# Mutating a minibinder against a glycoside hydrolase family 97 protein

The target is a glycoside hydrolase family 97 C-terminal domain-containing protein from Bacteroides thetaiotaomicron.

Target sequence: MQTLFWYDKPSFYNNEPEITFFENLPTVFDDSTVLLGEPGKQVFMARRKKDDWFVGGITNNNGSNEIITLNFLEPDKTYLAIVYTDDENERTSTHVKCSSFLTDSSQQMKFKLKPSGGVAIHFVPVMRGERIKYKKYKGQWL

Starting binder: QEEFTLEALEKLDKHAEKAFKDEKDSAVSKLLRQRIEDHILRGLAEEIRRRRRRRRRRRRRRRRR

Modelled complex:
Amino acid sequence: MQTLFWYDKPSFYNNEPEITFFENLPTVFDDSTVLLGEPGKQVFMARRKKDDWFVGGITNNNGSNEIITLNFLEPDKTYLAIVYTDDENERTSTHVKCSSFLTDSSQQMKFKLKPSGGVAIHFVPVMRGERIKYKKYKGQWL
Amino acid sequence: QEEFTLEALEKLDKHAEKAFKDEKDSAVSKLLRQRIEDHILRGLAEEIRRRRRRRRRRRRRRRRR
């Protein structure tokens, strides 16, 4: 098959990583809590469905550097944090980067939010035997 | 993270709604931003509603004494 055939398909150009976040996003949640918020500057909201947490955060047109504490997560559980951030260097048409890291309720996650930017995070509990597949969050700015 | 009061949540809700209207020409992913905004607004509404029900229940109990 010709290489041209593969690159001309519309599905190839719509391979945005953030679609997975939205496809997994429940319509009804069991809990919600504001993690961080300063009127006119930024808001981070965490919502839980069963054992999963879904976090969304936005900033204003100035952008901002934000740190959230993960104390809403269940203690003594390890989670995979699947993080979707704005990244101008991403080659997809939406410029969204997807990263994933092991984390827990004792850690803080750090985000450099672009002007008018945001972040989406899906936290999924990870069983002990599955941890070897993923790297740990090391406190880097995302 | 400190627990937010009902008044603080209402203020956040008011300012978040206004900010969303004013940021229509963002250079970042509009789809991602729009969906996050919806997530935040729905979560705020749920938290505010829960807090208002709790406040009304306390007021009714005090009047029935």
């Amino acid at each position: 098959m010709q290489t041209l055939f593969w690159y001309d398909k519309p599905s190839f150009y719509n391979n945005e990583p953030e679609i997975t976040f939205f496809e997994n996003l429940p319509t009804v949640f069991d809990d919600s809590t504001v993690l961080l918020g300063e009127p006119g500057k930024q808001v981070f909201m965490a919502r839980r469905k069963k054992d999963d947490w879904f976090v969304g955060g936005i900033t204003n047109n100035n952008g901002s550097n934000e740190i959230i504490t993960l104390n809403f997560l269940e203690p003594d559980k390890t989670y995979l944090a699947i993080v979707y951030t704005d990244d101008e260097n991403e080659r997809t048409s939406t410029h969204v980067k997807c990263s994933s890291f092991l984390t827990d309720s004792s850690q803080q996650m750090k985000f450099k939010l672009k002007p008018s930017g945001g972040v989406a995070i899906h936290f999924v509990p990870v069983m002990r035997g599955e941890r070897i597949k993923y790297k740990k969050y090391k406190g880097q700015w995302l | 993270q400190e627990e937010f009061t009902l008044e603080a949540l209402e203020k956040l809700d008011k300012h978040a709604e206004k900010a969303f209207k004013d940021e229509k020409d963002s250079a970042v992913s509009k789809l991602l931003r729009q969906r996050i905004e919806d997530h935040i607004l729905r979560g705020l509404a749920e938290e505010i509603r829960r807090r208002r029900r709790r406040r009304r229940r306390r007021r009714r109990r005090r009047r029935r004494r």

Nothing here is measured: every structure and every effect on binding is a model's prediction.

## Helix 2 and the binder's loops

In the binder, Q1 touches target L35 and T69, L31 meets target F22, and H39 lies against target F29, R47 and F54. Is Q1M/L31H/H39F predicted to be affinity-enhancing, affinity-reducing or neutral?

Affinity-enhancing, so this variant becomes the incumbent, the design that subsequent mutations build on. M1 retains target L35, H31 hydrogen-bonds to target E18, and F39 additionally reaches target L25, M45, V55 and G56. A phenyl ring plausibly suits this largely nonpolar pocket, though the three mutations share the credit.

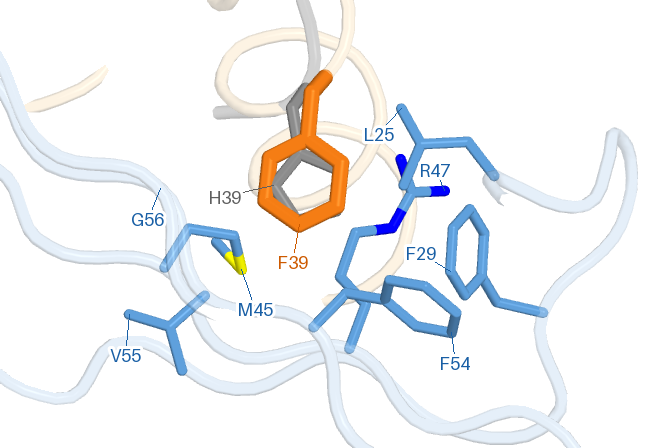
H39F beside target L25, F29, M45, R47 and F54, with the old side chain gray, the new one orange and target residues blue. Dashes in these pictures mark polar contacts in a single prediction; the text follows the consensus of the predictions, so the two can differ.

Binder L32 nestles near target Y84, V96 and G118, R42 grazes target R47, and E47 touches target T33 while hydrogen-bonding to the V34 backbone. Would L32Y/R42W/E47L strengthen predicted binding?

No, it stays about the same, and the incumbent stands. Y32 hydrogen-bonds to the backbone of target Y84 and G118, W42 remains peripheral, and L47 loses its hydrogen bond but rests against target S32, T33 and M45. Gains and losses may cancel.

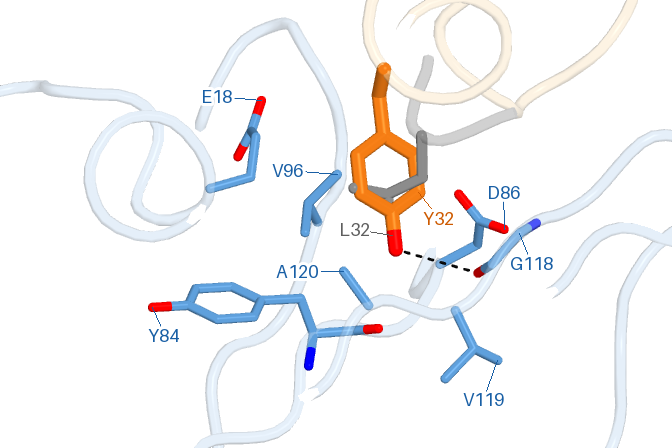
L32Y with target E18, Y84, D86, V96 and G118.

Binder L32 occupies that same site, R35 leans on target F22, and G43 skims target S32, M45 and R47. How does the modelled binding of L32W/R35E/G43D compare with the incumbent's?

It is weaker, and the pose shifts. W32 hydrogen-bonds to target D86 and E35 reaches target W6, but D43 finds little to touch, and binder M1, F4 and L12 lose contacts. Bulk at 32 or 43 may displace the binder.

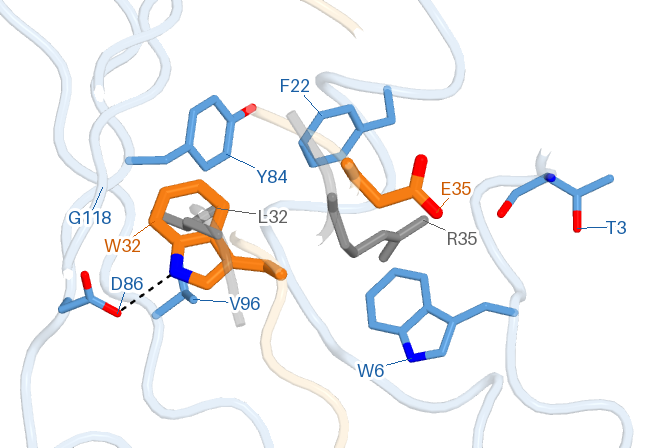
L32W and R35E with target W6, F22, Y84, D86 and V96.

Binder F4 covers target V34, L36 and G37, while R33 touches target I58 and S116 and hydrogen-bonds to the T59 backbone. Does F4Y/R33A send predicted affinity up, down or leave it flat?

Up, and both mutations carry forward. Y4 adds a hydrogen bond to the backbone of target G37, and A33 touches only target G117. The arginine's contacts appear dispensable, perhaps because confining a long, charged side chain is costly.

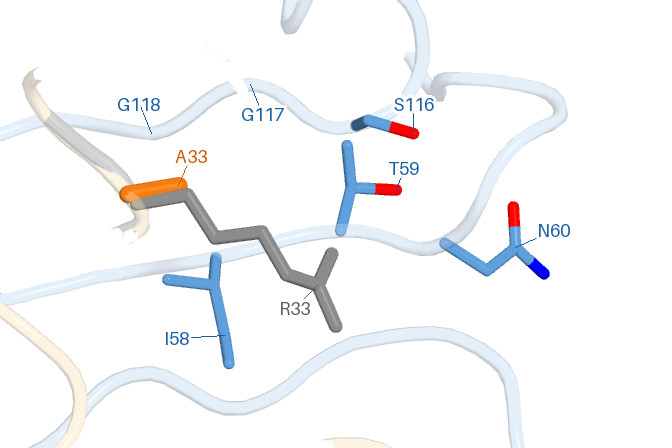
R33A with target I58, T59, S116 and G117.

## Helix 1 and the strand around target T33

Binder E23 has no lasting contact, while E47 holds target T33 and the V34 backbone. Is E23L/E47N expected to enhance affinity, reduce it or be neutral?

It reduces predicted affinity. L23 reaches target S116, while N47 exchanges the glutamate's contacts for a hydrogen bond to the backbone of target S32. The shorter side chain may fit this strand less well, but this pair alone cannot assign blame.

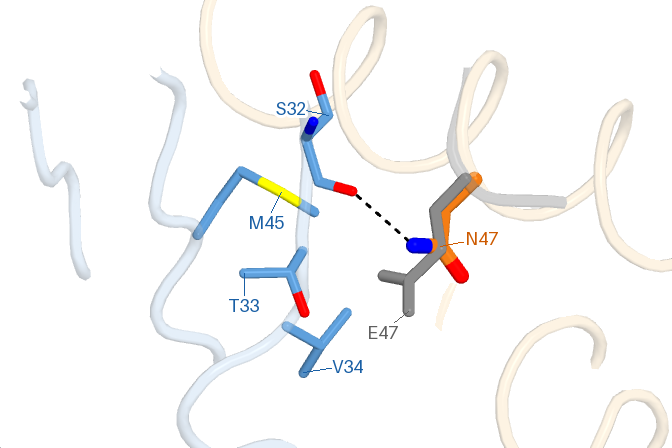
E47N with target S32, T33, V34 and M45.

Binder A19 and D38 make no regular contact, and R35 rests on target F22. If the binder carried A19M/R35N/D38R, would its modelled binding get stronger?

Yes, and this variant takes over as incumbent. M19 extends to target I58 and N60, N35 keeps target F22, and R38 remains unengaged. Binder E23 also gains a hydrogen bond to target S116. Methionine probably covers surface that alanine cannot reach, although its effect is not isolated.

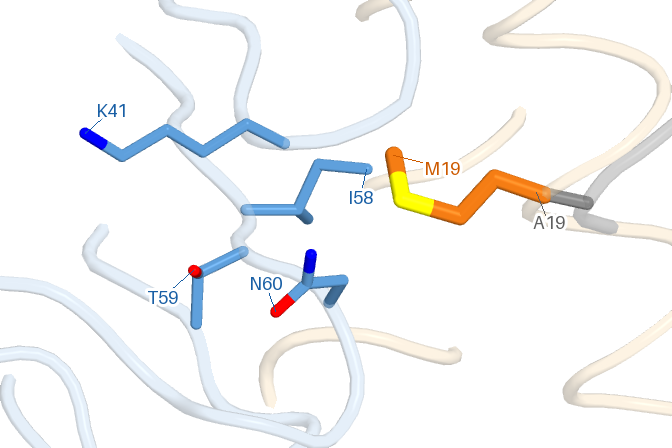
A19M with target K41, I58, T59 and N60.

Binder E47 still holds target T33 and V34, whereas R55 has no settled partner. How is E47N/R55I predicted to bind compared with the incumbent?

More weakly. N47 again switches to the backbone of target S32, and I55 stays clear of the target. The mutation shared with the earlier E23L/E47N variant is the likelier cause.

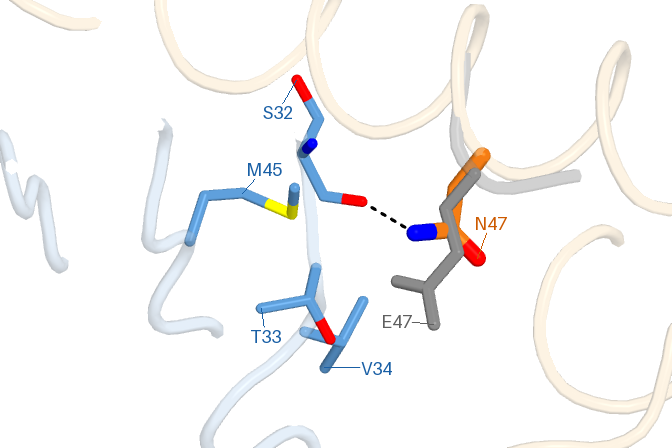
E47N beside target S32, T33 and V34.

Binder K11 touches target P39, with E47 and R55 placed as before. Up, down or flat: what does K11R/E47N/R55I do to computed affinity?

Down. R11 keeps target P39, I55 remains unengaged, and N47 repeats its switch, so arginine at 11 offers no rescue. The earlier variant with L47 also loses the hydrogen bond to target V34, yet holds level, so losing the packing against target T33 may matter more.

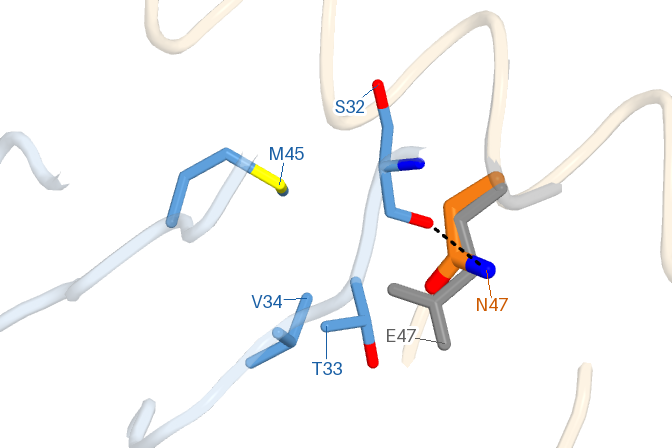
E47N and the neighboring target residues S32, T33, V34 and M45.

## The patches around target V34, F29 and V96

Binder M1 touches target L35 and N71, L12 sits among target V34, G37, P39 and V43, and R42 brushes target R47. Is M1Y/L12G/R42E predicted to be affinity-enhancing, affinity-reducing or neutral?

Strongly affinity-reducing. Y1 has no stable contact and G12 only grazes target P39. E42 forms a salt bridge with target R47, which does not compensate. Glycine removes nonpolar packing and tends to destabilize helices, making it a likely contributor.

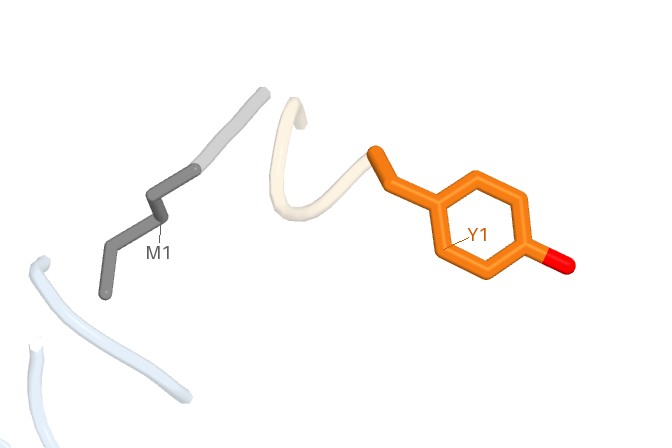
M1Y, with the old binder laid onto the new pose and no target residue close enough to draw.

Binder F39 fills the pocket lined by target L25, F29, M45, R47 and F54, while R42 sits at its rim. Would F39V/R42K tighten predicted binding?

No, it would weaken greatly. V39 touches only target L25, and K42 is as marginal as the arginine. Short, branched valine probably leaves the pocket underfilled, and it also suits a helix poorly.

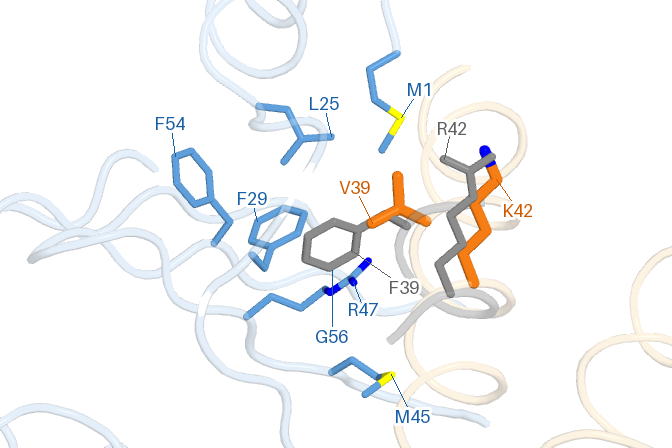
F39V and R42K with target L25, F29, M45, R47 and F54.

Binder L12 lies in the target's V34 patch, L32 lies near target F22, Y84 and V96, and N35 also meets target F22. How does L12F/L32V/N35F compare with the incumbent in modelled binding?

It binds far more weakly. F12 loses target V43, V32 loses target F22 and Y84, and F35 moves to target E18 and F21. Binder K30 also sheds contacts. All three new side chains are hydrophobic, which suggests that shape matters as well as greasiness.

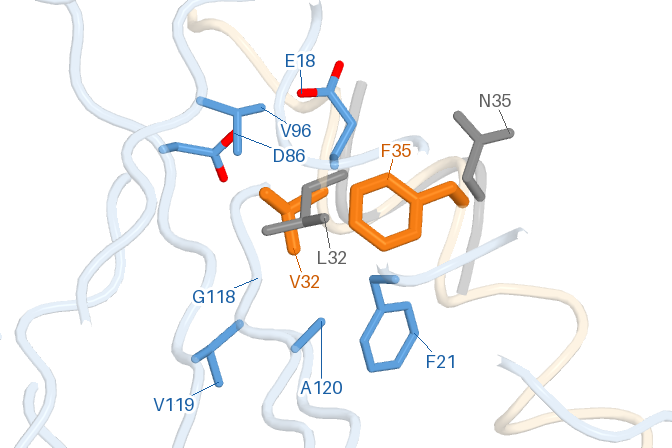
L32V and N35F with target E18, F21, D86, V96 and G118.

Binder V28 skims target S116, F39 occupies the target's F29 pocket, and E47 holds target T33 and V34. Is predicted affinity up, down or flat with V28L/F39Y/E47R?

Sharply down. The model cannot place this variant reliably, so its contacts offer no explanation. Burying a tyrosine hydroxyl in a nonpolar pocket could be costly, as could reversing the charge at 47.

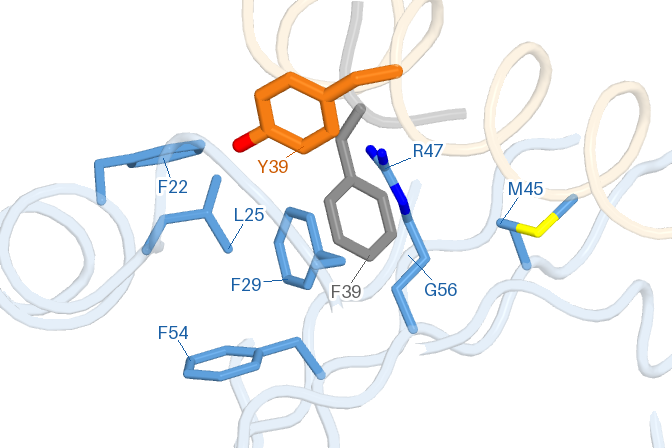
F39Y with target L25, F29, M45, R47 and F54, the variant laid onto the earlier design's pose.

Binder E23 hydrogen-bonds to target S116, and L44 contacts target V34 and M45. Is E23H/L44I expected to be affinity-enhancing, affinity-reducing or neutral?

Neutral, leaving the incumbent in place. H23 touches target I58 and S116 and hydrogen-bonds to the T59 backbone, while I44 keeps only target M45. Added contact at one site may offset the loss at the other.

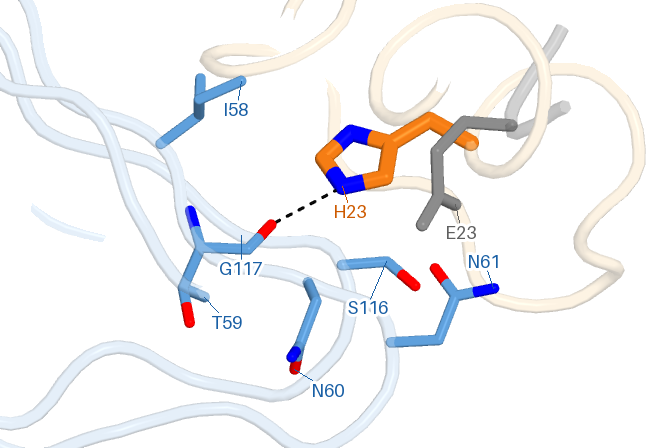
E23H with target I58, T59, N60 and S116.

Binder L12 covers the target's V34 patch, F20 touches target I58, and F39 sits deep in the target's F29 pocket. Would L12M/F20Y/F39L make computed binding stronger?

No, it stays about level, and nothing carries forward. M12 keeps most of leucine's partners and Y20 keeps target I58, but L39 retains only target R47. The contacts do not readily explain this tolerance, though they suggest that an aromatic ring at 39 is not essential.

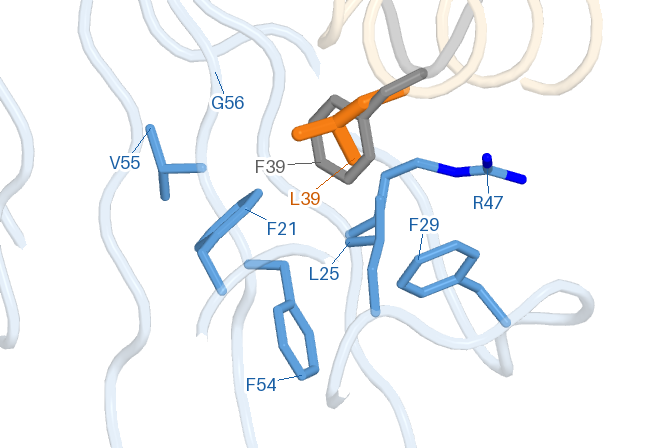
F39L with target L25, F29, R47, F54 and G56.

## The surface near target R47

Binder N35 touches target F22, R42 grazes target R47, and G43 lightly meets target S32, M45 and R47. How is N35I/R42D/G43S predicted to bind relative to the incumbent?

More weakly. I35 moves to target E18 and D42 stays peripheral. S43 presses against target M45 and hydrogen-bonds to target R47, yet binder L12, E23 and K30 lose contacts. Even a small side chain at 43 may wedge the surfaces apart.

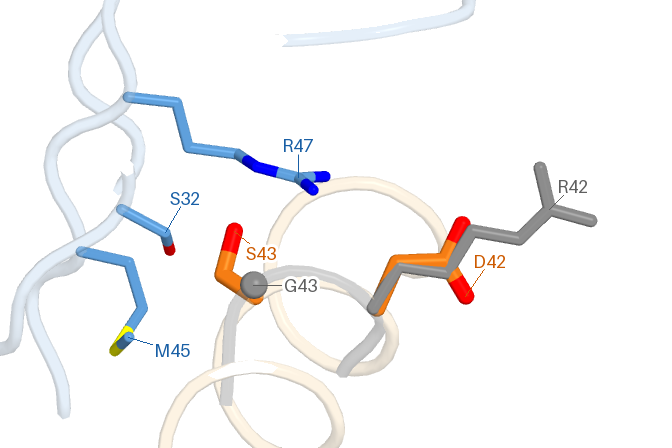
G43S and R42D with target S32, M45 and R47.

Binder F39 fills the target's F29 pocket, and G43, a helical turn away, skims target M45 and R47. Up, down or flat: how does F39Y/G43Y affect predicted binding?

Far down, with no trustworthy placement of the binder. Both variants containing Y39 share this fate, and every replacement of G43 accompanies a predicted loss. An unwelcome hydroxyl and crowding are both plausible, but neither is tested alone.

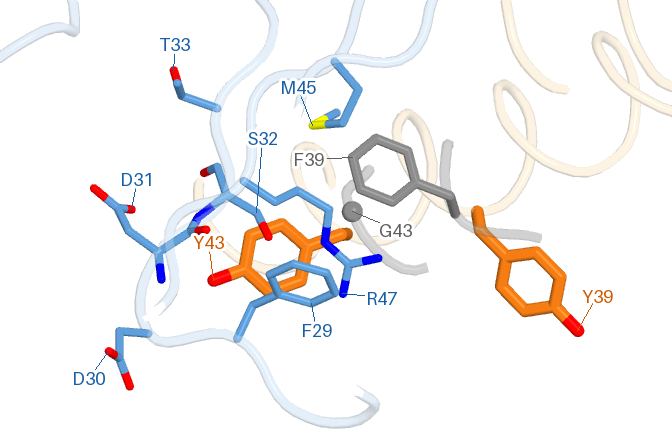
F39Y and G43Y with target F29, S32, M45 and R47, the variant laid onto the earlier design's pose.

## Helix 1 along target P39 and S116

Binder L9 touches target V34, and L12 contacts target V34, G37, P39 and V43. Is L9Y/L12D predicted to enhance affinity, reduce it or be neutral?

It reduces it greatly. Y9 moves to target P39 and V43 and hydrogen-bonds to the Q42 backbone, while D12 disengages. Binder Y4 loses its hold on target V34 and G37. A carboxylate probably cannot settle on this nonpolar patch, forcing the segment to rearrange.

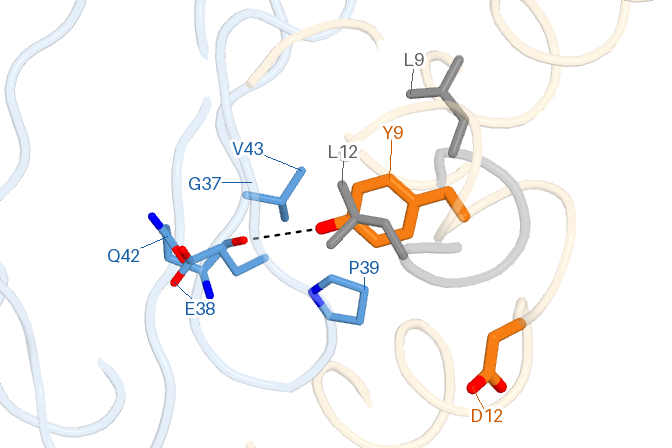
L12D and L9Y with target G37, P39, Q42 and V43, the old binder laid onto the new pose.

Binder H15 rests against target P39 and G40, and E23 hydrogen-bonds to target S116. If the binder carried H15S/E23L, would modelled binding get stronger?

Yes, and both mutations are kept. S15 retains target P39, L23 lies against target S116, and binder M19 gains target G40 and T59. The smaller serine may make room for that methionine. E23L also appears in a weaker variant alongside E47N, so its own contribution is uncertain.

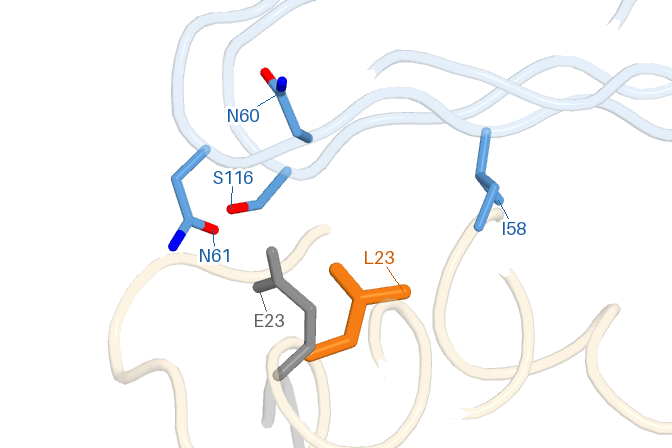
E23L with target I58, N60, N61 and S116.

## What this target wants from a binder

The best design carries Q1M/F4Y/H15S/A19M/E23L/L31H/R33A/R35N/D38R/H39F. Its interface is modelled with confidence, and it is predicted to bind far better than the starting design.

Final binder: MEEYTLEALEKLDKSAEKMFKDLKDSAVSKHLAQNIERFILRGLAEEIRRRRRRRRRRRRRRRRR

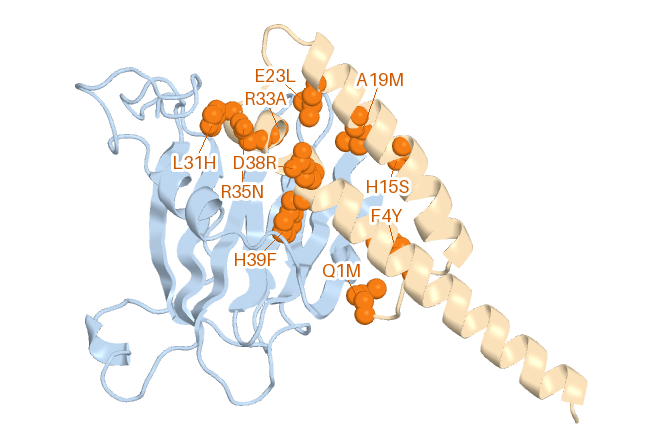
The whole final complex, with the target pale blue, the binder pale orange and side chains that differ from the start as orange spheres.

Because mutations come in groups, preferences at single positions are inferences. On helix 2, the predictions favor phenylalanine at 39 for the target's F29 pocket and leucine at 32 near target V96, with L39 and Y32 tolerated. They favor histidine at 31 facing target E18, a small residue at 33, glycine at 43, and a side chain at 47, such as glutamate, that reaches target T33. Binder I36 and I40 cover the strand around target G57, while E46 and R50 form salt bridges with target R47 and D31, respectively, though none of those four binder positions is varied.

Toward the binder's N-terminus, the predictions favor tyrosine at 4 for the backbone of target G37, and leucine or methionine at 12 for the target's V34 patch. They also favor serine at 15 combined with methionine at 19 and leucine at 23, along the surface from target P39 to I58 and S116.

They disfavor variants with glycine, aspartate or phenylalanine at 12, valine or tryptophan at 32, valine or tyrosine at 39, aspartate, serine or tyrosine at 43, and asparagine or arginine at 47. A new hydrogen bond or salt bridge does not appear to repay disturbed packing.